The target was a glutaredoxin family protein from Macrococcus.

Target sequence: MKELTLLVGNQCGLCNDAKIQIALAQEDADFAVHEININSDAALEEQYFMSIPVLLHNDVVIQEGHIDFVTILEYLSEN

Starting antibody Fv: VH: QVQLVQSGAEVKKPGASVKVSCKAFGYTFTDYFIHWVRQAPGQGLEWVGWILFYKGITNYAQKFQGRVTMTRDTSISTAYMELSRLRSDDTAVYYCARGSLKRPDLDIWGQGTMVTVSS VL: DIQMTQSPSSVSASVGDRVTIACRASESIRKYLNWYQQRPGKAPQLLIYAASSLQSGVPSRFSGSGSGTDFTLTINSLQPEDFATYYCQQGFNYPYTFGGGTKLEIK

Predicted complex (target, then binder):
């Protein structure tokens, strides 16, 4: 089972949309998602505050900003 | 070429319902939102909501929640918007528009459907 | 809801002029700002997405800039077909909202 990381932040409407899209992708594929709130980590906040939400696999960005279930499924089918 | 073609103009009385169709031509829209945006005569644009064509999931502007229903028929590549309990300030041109799942812009628009609500 | 304020509400200009239209968001929308052109009696057409990215098929005389709350559409060397109404739209949060429009008229 692949494990993806979702970087989120406080008061982030796009992050809520990303969680919905991830749930939709999980209906069609087996993978886990680990959420990290960047506001609790100064280095992550510095790196990602303009980019959240960010979906990662092994430090490779799959998508940022507007995250969609189709891109997630395409990524998982190719990797 | 991808295009959206909408149903014809409607005249309704207050309290009635209207159902507008939006047929997609060209490639399938399984991986797209279909948005609905309205424009009152001489006025600006107002977002009504979207339907995710593949799953049929909807998201409505709060202003229309309880009065709008968006559906689709994947077999004929058609989205629908139904607005109930019409009132005169619902008079507008109603557009359907395509939105990518990856971007929030509306890149292809239907020609619009005029809905007139008058007593 | 995120309010989008456009200025000016109308502008008169001549063919060949350079025109600048402003759009301001009531809170940061980062780069999620789109511009549309609407000719009379027609549906809107996408010009610019993500604040500055030119949609395919749109002439290079159109450009967009800005991020956060303040955005600008610039039309260099106006052509007769550019006389239309222009709308900005934020795609950062629901409901998506539009500016009030800027009507560009021939002088």
């Amino acid at each position: 089972m692949k494990e993806l990381t979702l970087l989120v932040g406080n008061q982030c409407g796009l992050c809520n949309d990303a969680k919905i899209q991830i749930a939709l992708a999980q209906e069609d594929a087996d993978f886990a998602v680990h959420e990290i709130n960047i506001n609790s980590d100064a280095a992550l906040e510095e790196q990602y505050f303009m980019s959240i939400p960010v979906l990662l696999h092994n430090d490779v960005v799959i998508q940022e900003g507007h995250i969609d279930f189709v891109t997630i499924l395409e990524y998982l089918s190719e990797n | 070429q991808v295009q959206l073609v909408q149903s014809g103009a409607e005249v309704k009385k207050p309290g009635a319902s209207v159902k507008v169709s939006c047929k997609a031509f060209g490639y399938t829209f399984t991986d797209y939102f279909i948005h609905w945006v309205r424009q009152a005569p001489g006025q600006g644009l107002e977002w009504v909501g979207w339907i995710l064509f593949y799953k049929g999931i909807t998201n409505y502007a709060q202003k229309f929640q309880g009065r709008v229903t968006m559906t689709r028929d994947t077999s004929i590549s058609t989205a629908y918007m139904e607005l109930s309990r019409l009132r005169s300030d619902d008079t507008a041109v109603y557009y359907c528009a395509r939105g990518s799942l990856k971007r929030p812009d509306l890149d292809i628009w239907g020609q619009g459907t005029m809905v007139t609500v008058s007593s | 809801d995120i309010q989008m304020t456009q200025s000016p509400s109308s502008v008169s200009a001549s063919v060949g002029d350079r025109v600048t239209i402003a759009c301001r968001a009531s809170e940061s929308i980062r780069k999620y700002l789109n511009w549309y052109q609407q000719r009379p009696g027609k549906a809107p057409q996408l010009l610019i997405y993500a604040a500055s990215s030119l949609q395919s098929g749109v002439p290079s005389r159109f450009s967009g800039s800005g991020s956060g709350t303040d955005f600008t559409l610039t039309i260099n060397s106006l052509q007769p077909e550019d006389f239309a109404t222009y709308y900005c739209q934020q795609g950062f949060n629901y409901p998506y909202t539009f500016g009030g429009g800027t009507k560009l008229e021939i002088k």

All structures and binding outcomes described here were computational predictions, and none was measured.

The first design changed L:tyrosine 32 to serine in CDR-L1 and underperformed the starting antibody in silico (H: and L: mark the heavy and light chains, target residues have no prefix, and each chain is numbered sequentially). Neither antibody could be placed reliably on the target, so contacts could not explain the difference. Tyrosine was retained.

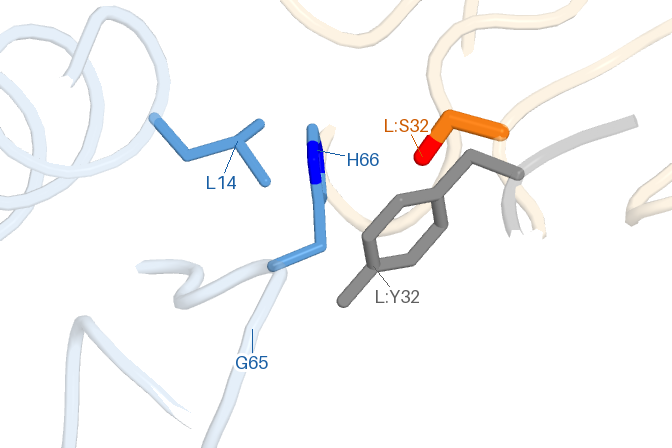
L:tyrosine 32 to serine, with the old side chain in gray, the new one in orange and target residues Leu14, Gly65 and His66 in blue. Here and below, any dashes link polar atoms that lie close in one sampled model; the discussion ignores those that don't recur across predictions.

Two CDR-L3 substitutions, L:phenylalanine 92 to tyrosine and L:asparagine 93 to aspartate, were together predicted to be highly beneficial. A defined binding mode emerged, in which L:Tyr92 lay against Gly13 and Leu14 and shared a backbone-to-backbone hydrogen bond with Leu14. L:Asp93 contacted Gly13 and hydrogen-bonded to Asn16. The pair probably anchored the loop at the start of this target helix, although their contributions could not be separated. This became the best design so far.

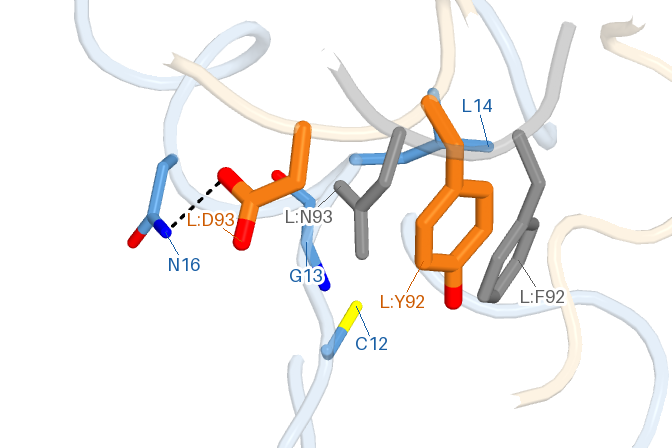
L:phenylalanine 92 to tyrosine and L:asparagine 93 to aspartate, with Cys12, Gly13, Leu14 and Asn16.

In CDR-H3, H:proline 104 to lysine was computed to be favorable and was carried forward. Proline had only grazed His66. Lysine formed a salt bridge with Asp17, packed against His66 and Asp68, and hydrogen-bonded to the Ile67 backbone. Its long, positively charged side chain appeared well suited to this acidic patch. Elsewhere, L:Tyr92 gained a hydrogen bond to the Gly13 backbone.

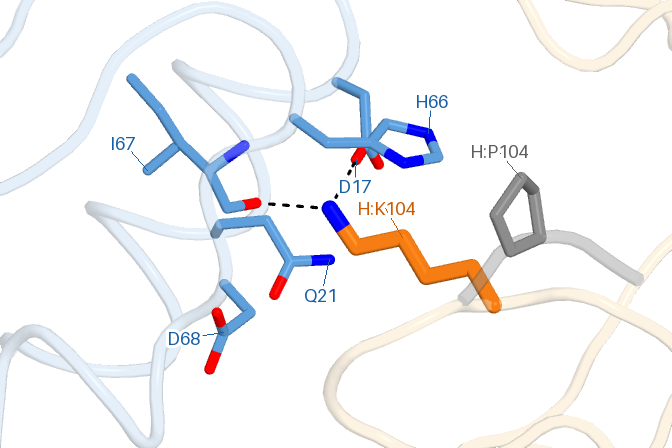
H:proline 104 to lysine, with Asp17, His66, Ile67 and Asp68.

Returning L:tyrosine 92 to phenylalanine was predicted to be neutral and was not adopted. Phenylalanine lost the hydrogen bond to Gly13 but kept the packing on Gly13 and Leu14 and the backbone bond to Leu14. The backbones of H:Arg103 and L:Gly91 also gained hydrogen bonds to His66. Either the hydroxyl contributed little here, or these new bonds offset its loss.

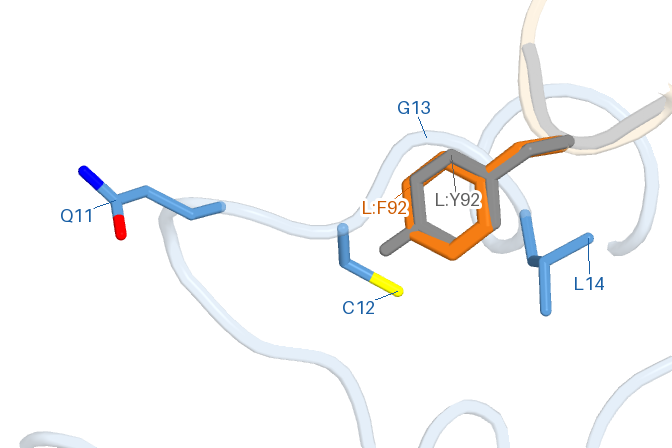
L:tyrosine 92 to phenylalanine, with Gln11, Cys12, Gly13 and Leu14.

A design combining H:lysine 55 to arginine with H:lysine 102 to tyrosine greatly underperformed the best design so far in silico. In CDR-H2, H:Lys55 had formed salt bridges with Glu27 and Asp28. Arginine kept only the latter, while adding packing on Phe69 and a hydrogen bond to the Leu24 backbone. In CDR-H3, H:Tyr102 preserved packing on Asp68 and Val70 and gained a backbone hydrogen bond to His66, but lost lysine's salt bridge with Glu74. L:Tyr32 also lost its packing on His66. Reduced charge pairing was a plausible cause, though neither substitution was tested alone. Both lysines were kept.

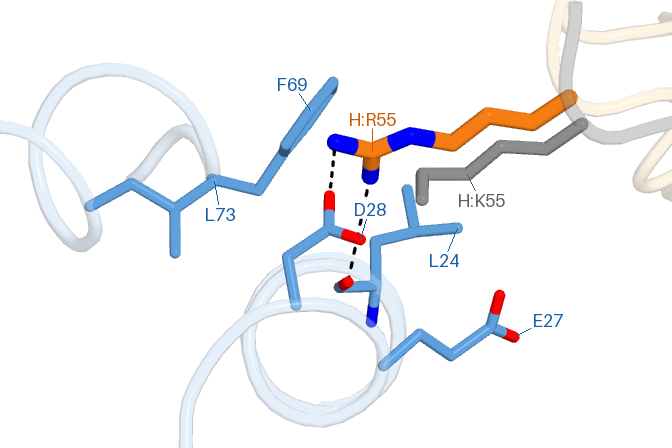
H:lysine 55 to arginine, with Leu24, Glu27, Asp28 and Phe69.

Pairing H:isoleucine 57 to leucine with L:tyrosine 92 to lysine was predicted to be severely damaging, and both were discarded. H:Ile57, in CDR-H2, had rested on Leu24, and L:Tyr92 on Gly13 and Leu14, but the variant had no dependable binding mode. Removing the aromatic ring may have loosened the light-chain anchor, although an effect of the leucine could not be excluded.

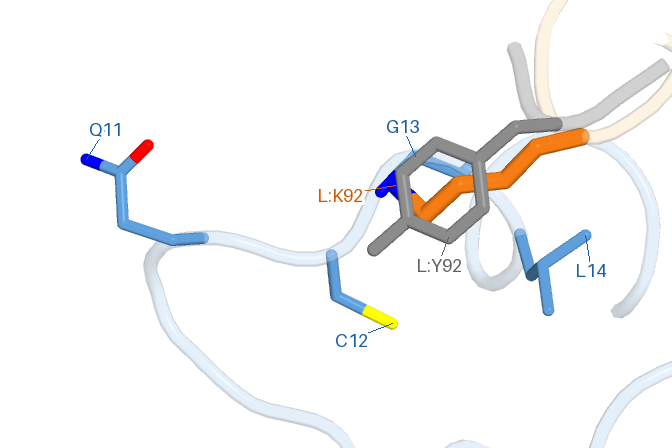
L:tyrosine 92 to lysine, overlaid on the earlier design's pose, with Gln11, Cys12, Gly13 and Leu14.

The CDR-H1 substitution H:phenylalanine 33 to tyrosine was predicted to be advantageous and joined the best design so far. Packing on Leu24 gave way to a hydrogen bond with Gln21, suggesting that the added hydroxyl suited this polar neighbor. H:Asp31 gained contact with Phe69, and the H:Arg103 backbone bonded to His66, while H:Trp50 and H:Lys102 lost their packing on Ile20 and Asp68, respectively.

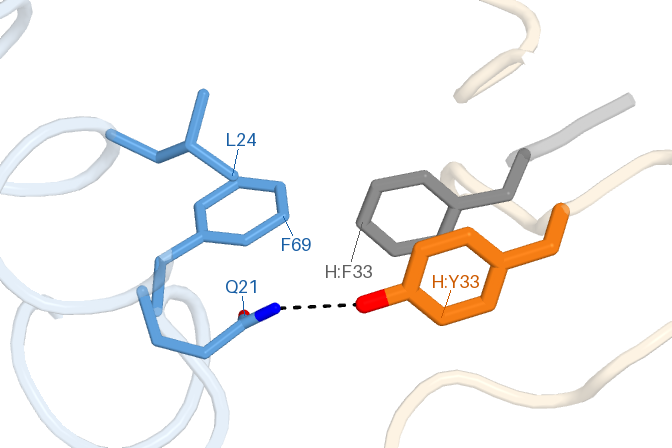
H:phenylalanine 33 to tyrosine, with Gln21, Leu24 and Phe69.

Reverting H:lysine 104 to proline was computed to be unfavorable, so lysine stayed. Proline, which has no charge and cannot donate a hydrogen bond, lost the links to Asp17 and the Ile67 backbone and merely brushed His66. The backbone bonds from H:Lys102 and H:Arg103 to His66 also disappeared, suggesting that position 104 influenced how the adjoining loop met the target.

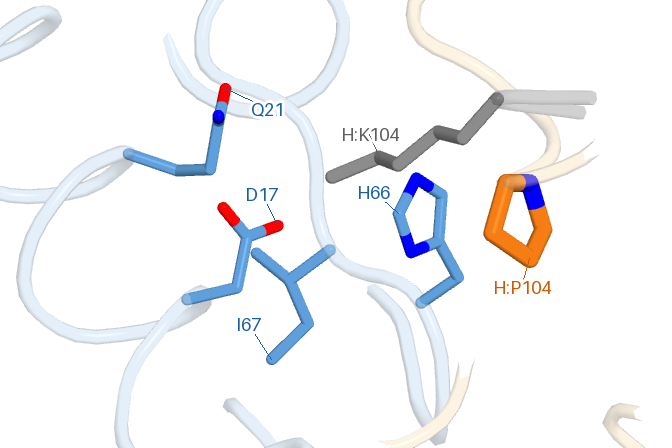
H:lysine 104 to proline, with Asp17, Gln21, His66 and Ile67.

At the adjacent position, H:arginine 103 to histidine was predicted to be deleterious and was set aside. Arginine had bonded to His66 through its backbone, whereas histidine made only marginal contact. H:Lys104 also lost its packing on His66 and its bond to Ile67. Because the arginine contact involved the main chain, the effect probably arose from altered loop geometry.

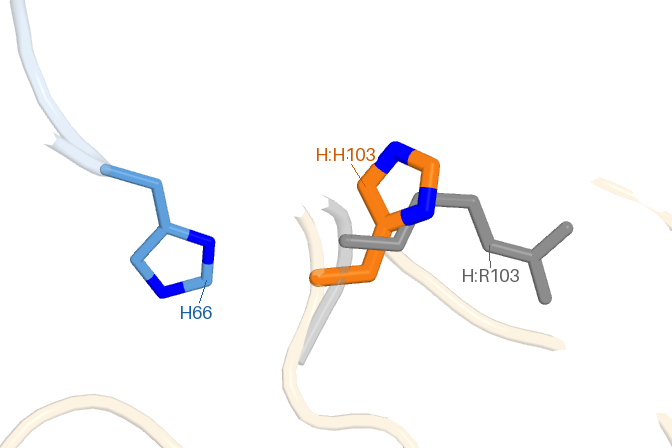
H:arginine 103 to histidine, with target His66.

The design carrying H:isoleucine 57 to valine outperformed the best design so far in silico and replaced it. Both residues packed against Leu24, so the contacts did not explain the gain. Valine keeps isoleucine's branched, hydrophobic character with one carbon fewer and may simply have fitted more easily.

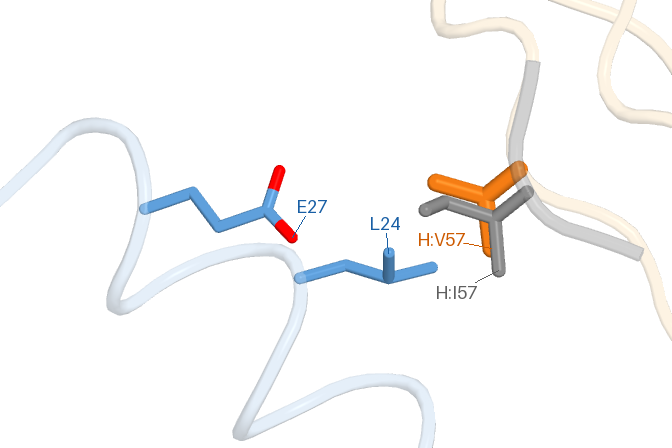
H:isoleucine 57 to valine, with Leu24 and Glu27.

Changing L:tyrosine 94 to asparagine in CDR-L3 was computed to be strongly unfavorable. Tyrosine had hydrogen-bonded to Asp17 and packed against Asp17 and Ile20, while asparagine made no persistent target contact. Packing of H:Leu52 on Phe69 and of H:Val57 on Leu24 was also lost. The short amide presumably lacked the reach and nonpolar surface needed at this helix, and tyrosine was retained.

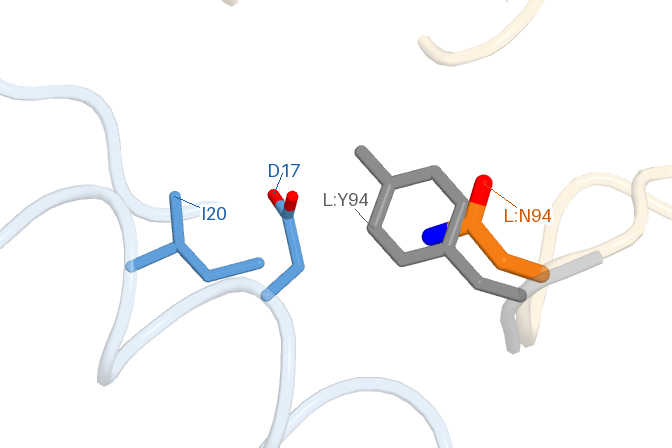
L:tyrosine 94 to asparagine, with Asp17 and Ile20.

Together, H:lysine 104 to serine and L:tyrosine 92 to isoleucine were predicted to be damaging, and neither was kept. Serine scarcely reached His66 and lost the interactions with Asp17 and Ile67. In the best design so far, L:Tyr92 had packed along Cys12, Gly13 and Leu14 and bonded to the backbones of Gln11, Gly13 and Leu14; isoleucine retained only the Leu14 packing. Both sites lost contacts, so either could have been responsible.

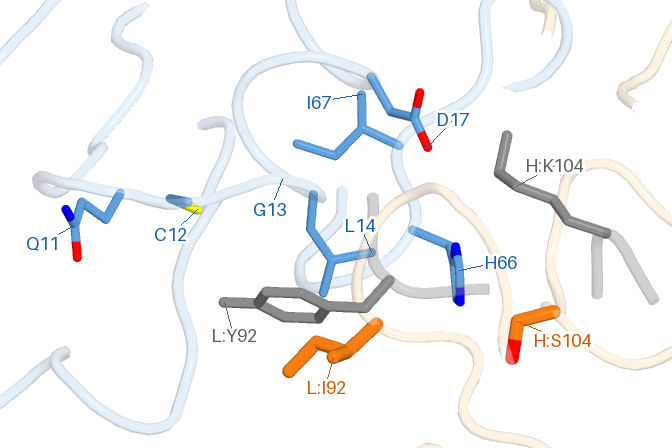
L:tyrosine 92 to isoleucine and H:lysine 104 to serine, with Gln11 through Leu14, Asp17, His66 and Ile67.

Changing H:tyrosine 33 back to phenylalanine was predicted to be highly deleterious. Without the hydroxyl, the hydrogen bond to Gln21 dwindled to a glancing contact, and the bonds from H:Arg103 to His66 and H:Lys104 to Ile67 were lost. New packing of H:Trp50 on Ile20 and H:Leu52 on Leu24 apparently did not compensate. Tyrosine remained, now supported by comparisons in both directions.

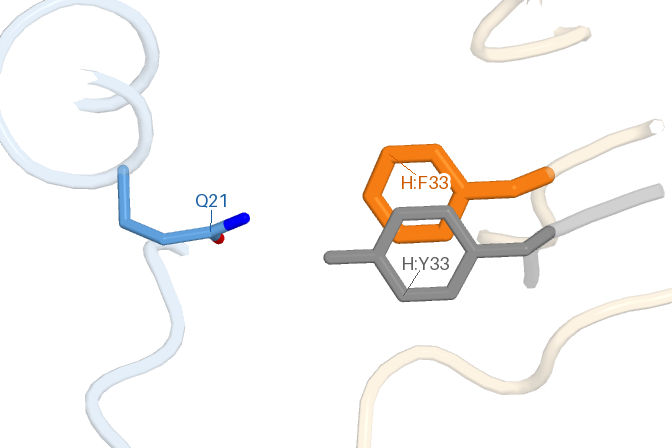
H:tyrosine 33 to phenylalanine, with Gln21.

A design with H:lysine 104 to proline and L:tyrosine 92 to phenylalanine underperformed by a wide margin in silico and was dropped. Proline had no lasting target contact. Phenylalanine kept its packing on Gly13 and Leu14 and the backbone bond to Leu14, but lost Cys12 and the hydrogen bonds to Gln11 and Gly13. The earlier single substitutions pointed to proline as the main cause, although the tyrosine hydroxyl may have mattered more in this background.

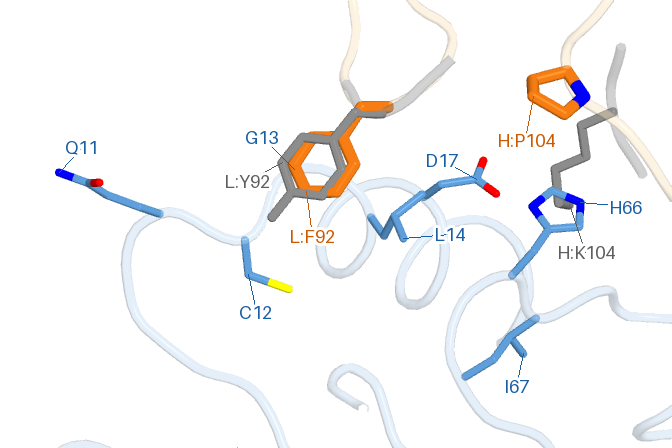
L:tyrosine 92 to phenylalanine and H:lysine 104 to proline, with Gln11 through Leu14, Asp17, His66 and Ile67.

In CDR-H2, H:leucine 52 to serine was computed to be very unfavorable, and leucine was kept. It had packed against Phe69, and with serine the antibody no longer adopted a well-defined position. A small polar side chain was probably a poor partner for this aromatic surface.

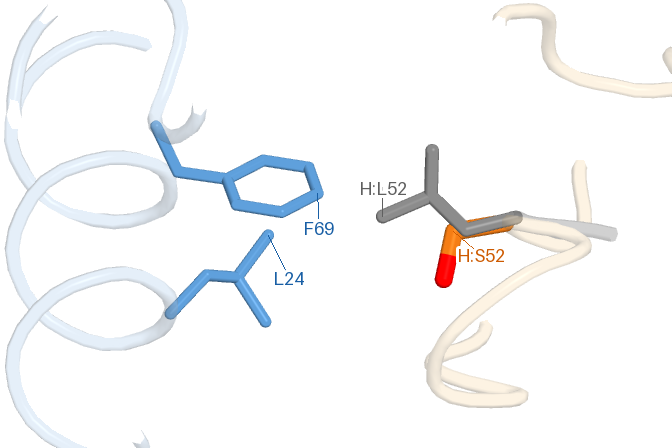
H:leucine 52 to serine, overlaid on the earlier design's pose, with Leu24 and Phe69.

The best design overall carried H:Tyr33, H:Val57, H:Lys104, L:Tyr92 and L:Asp93. It far outperformed the starting antibody in silico and had a confidently predicted interface.

Final sequence: VH: QVQLVQSGAEVKKPGASVKVSCKAFGYTFTDYYIHWVRQAPGQGLEWVGWILFYKGVTNYAQKFQGRVTMTRDTSISTAYMELSRLRSDDTAVYYCARGSLKRKDLDIWGQGTMVTVSS VL: DIQMTQSPSSVSASVGDRVTIACRASESIRKYLNWYQQRPGKAPQLLIYAASSLQSGVPSRFSGSGSGTDFTLTINSLQPEDFATYYCQQGYDYPYTFGGGTKLEIK

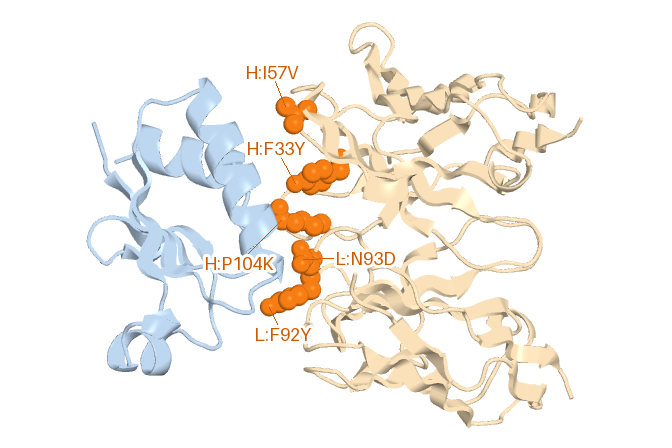
The final complex, with the target in pale blue, the antibody in pale orange and side chains that differ from the start as orange spheres.

Overall, the predictions favored a binder that met this target's acidic patches with lysines, its polar helix positions with tyrosines and its hydrophobic surface with aliphatic side chains. Single substitutions gave the clearest support to H:Lys104 at Asp17 and the Ile67 backbone, H:Tyr33 at Gln21, L:Tyr94 at Asp17 and Ile20, and H:Leu52 at Phe69. They also favored H:Val57 over isoleucine beside Leu24, H:Arg103 over histidine beside His66, and L:Tyr32, which finally packed on Leu14 and His66, over serine. Less direct evidence, mostly from paired substitutions, supported an aromatic ring at L:92 along Gly13 and Leu14, L:Asp93 at Asn16, H:Lys55 at Glu27 and Asp28, and H:Lys102, which paired with Asp68 in the final model. The predictions argued against replacing the contacting rings or H:Leu52 with small polar residues, removing the H:Tyr33 hydroxyl, or placing proline at H:104.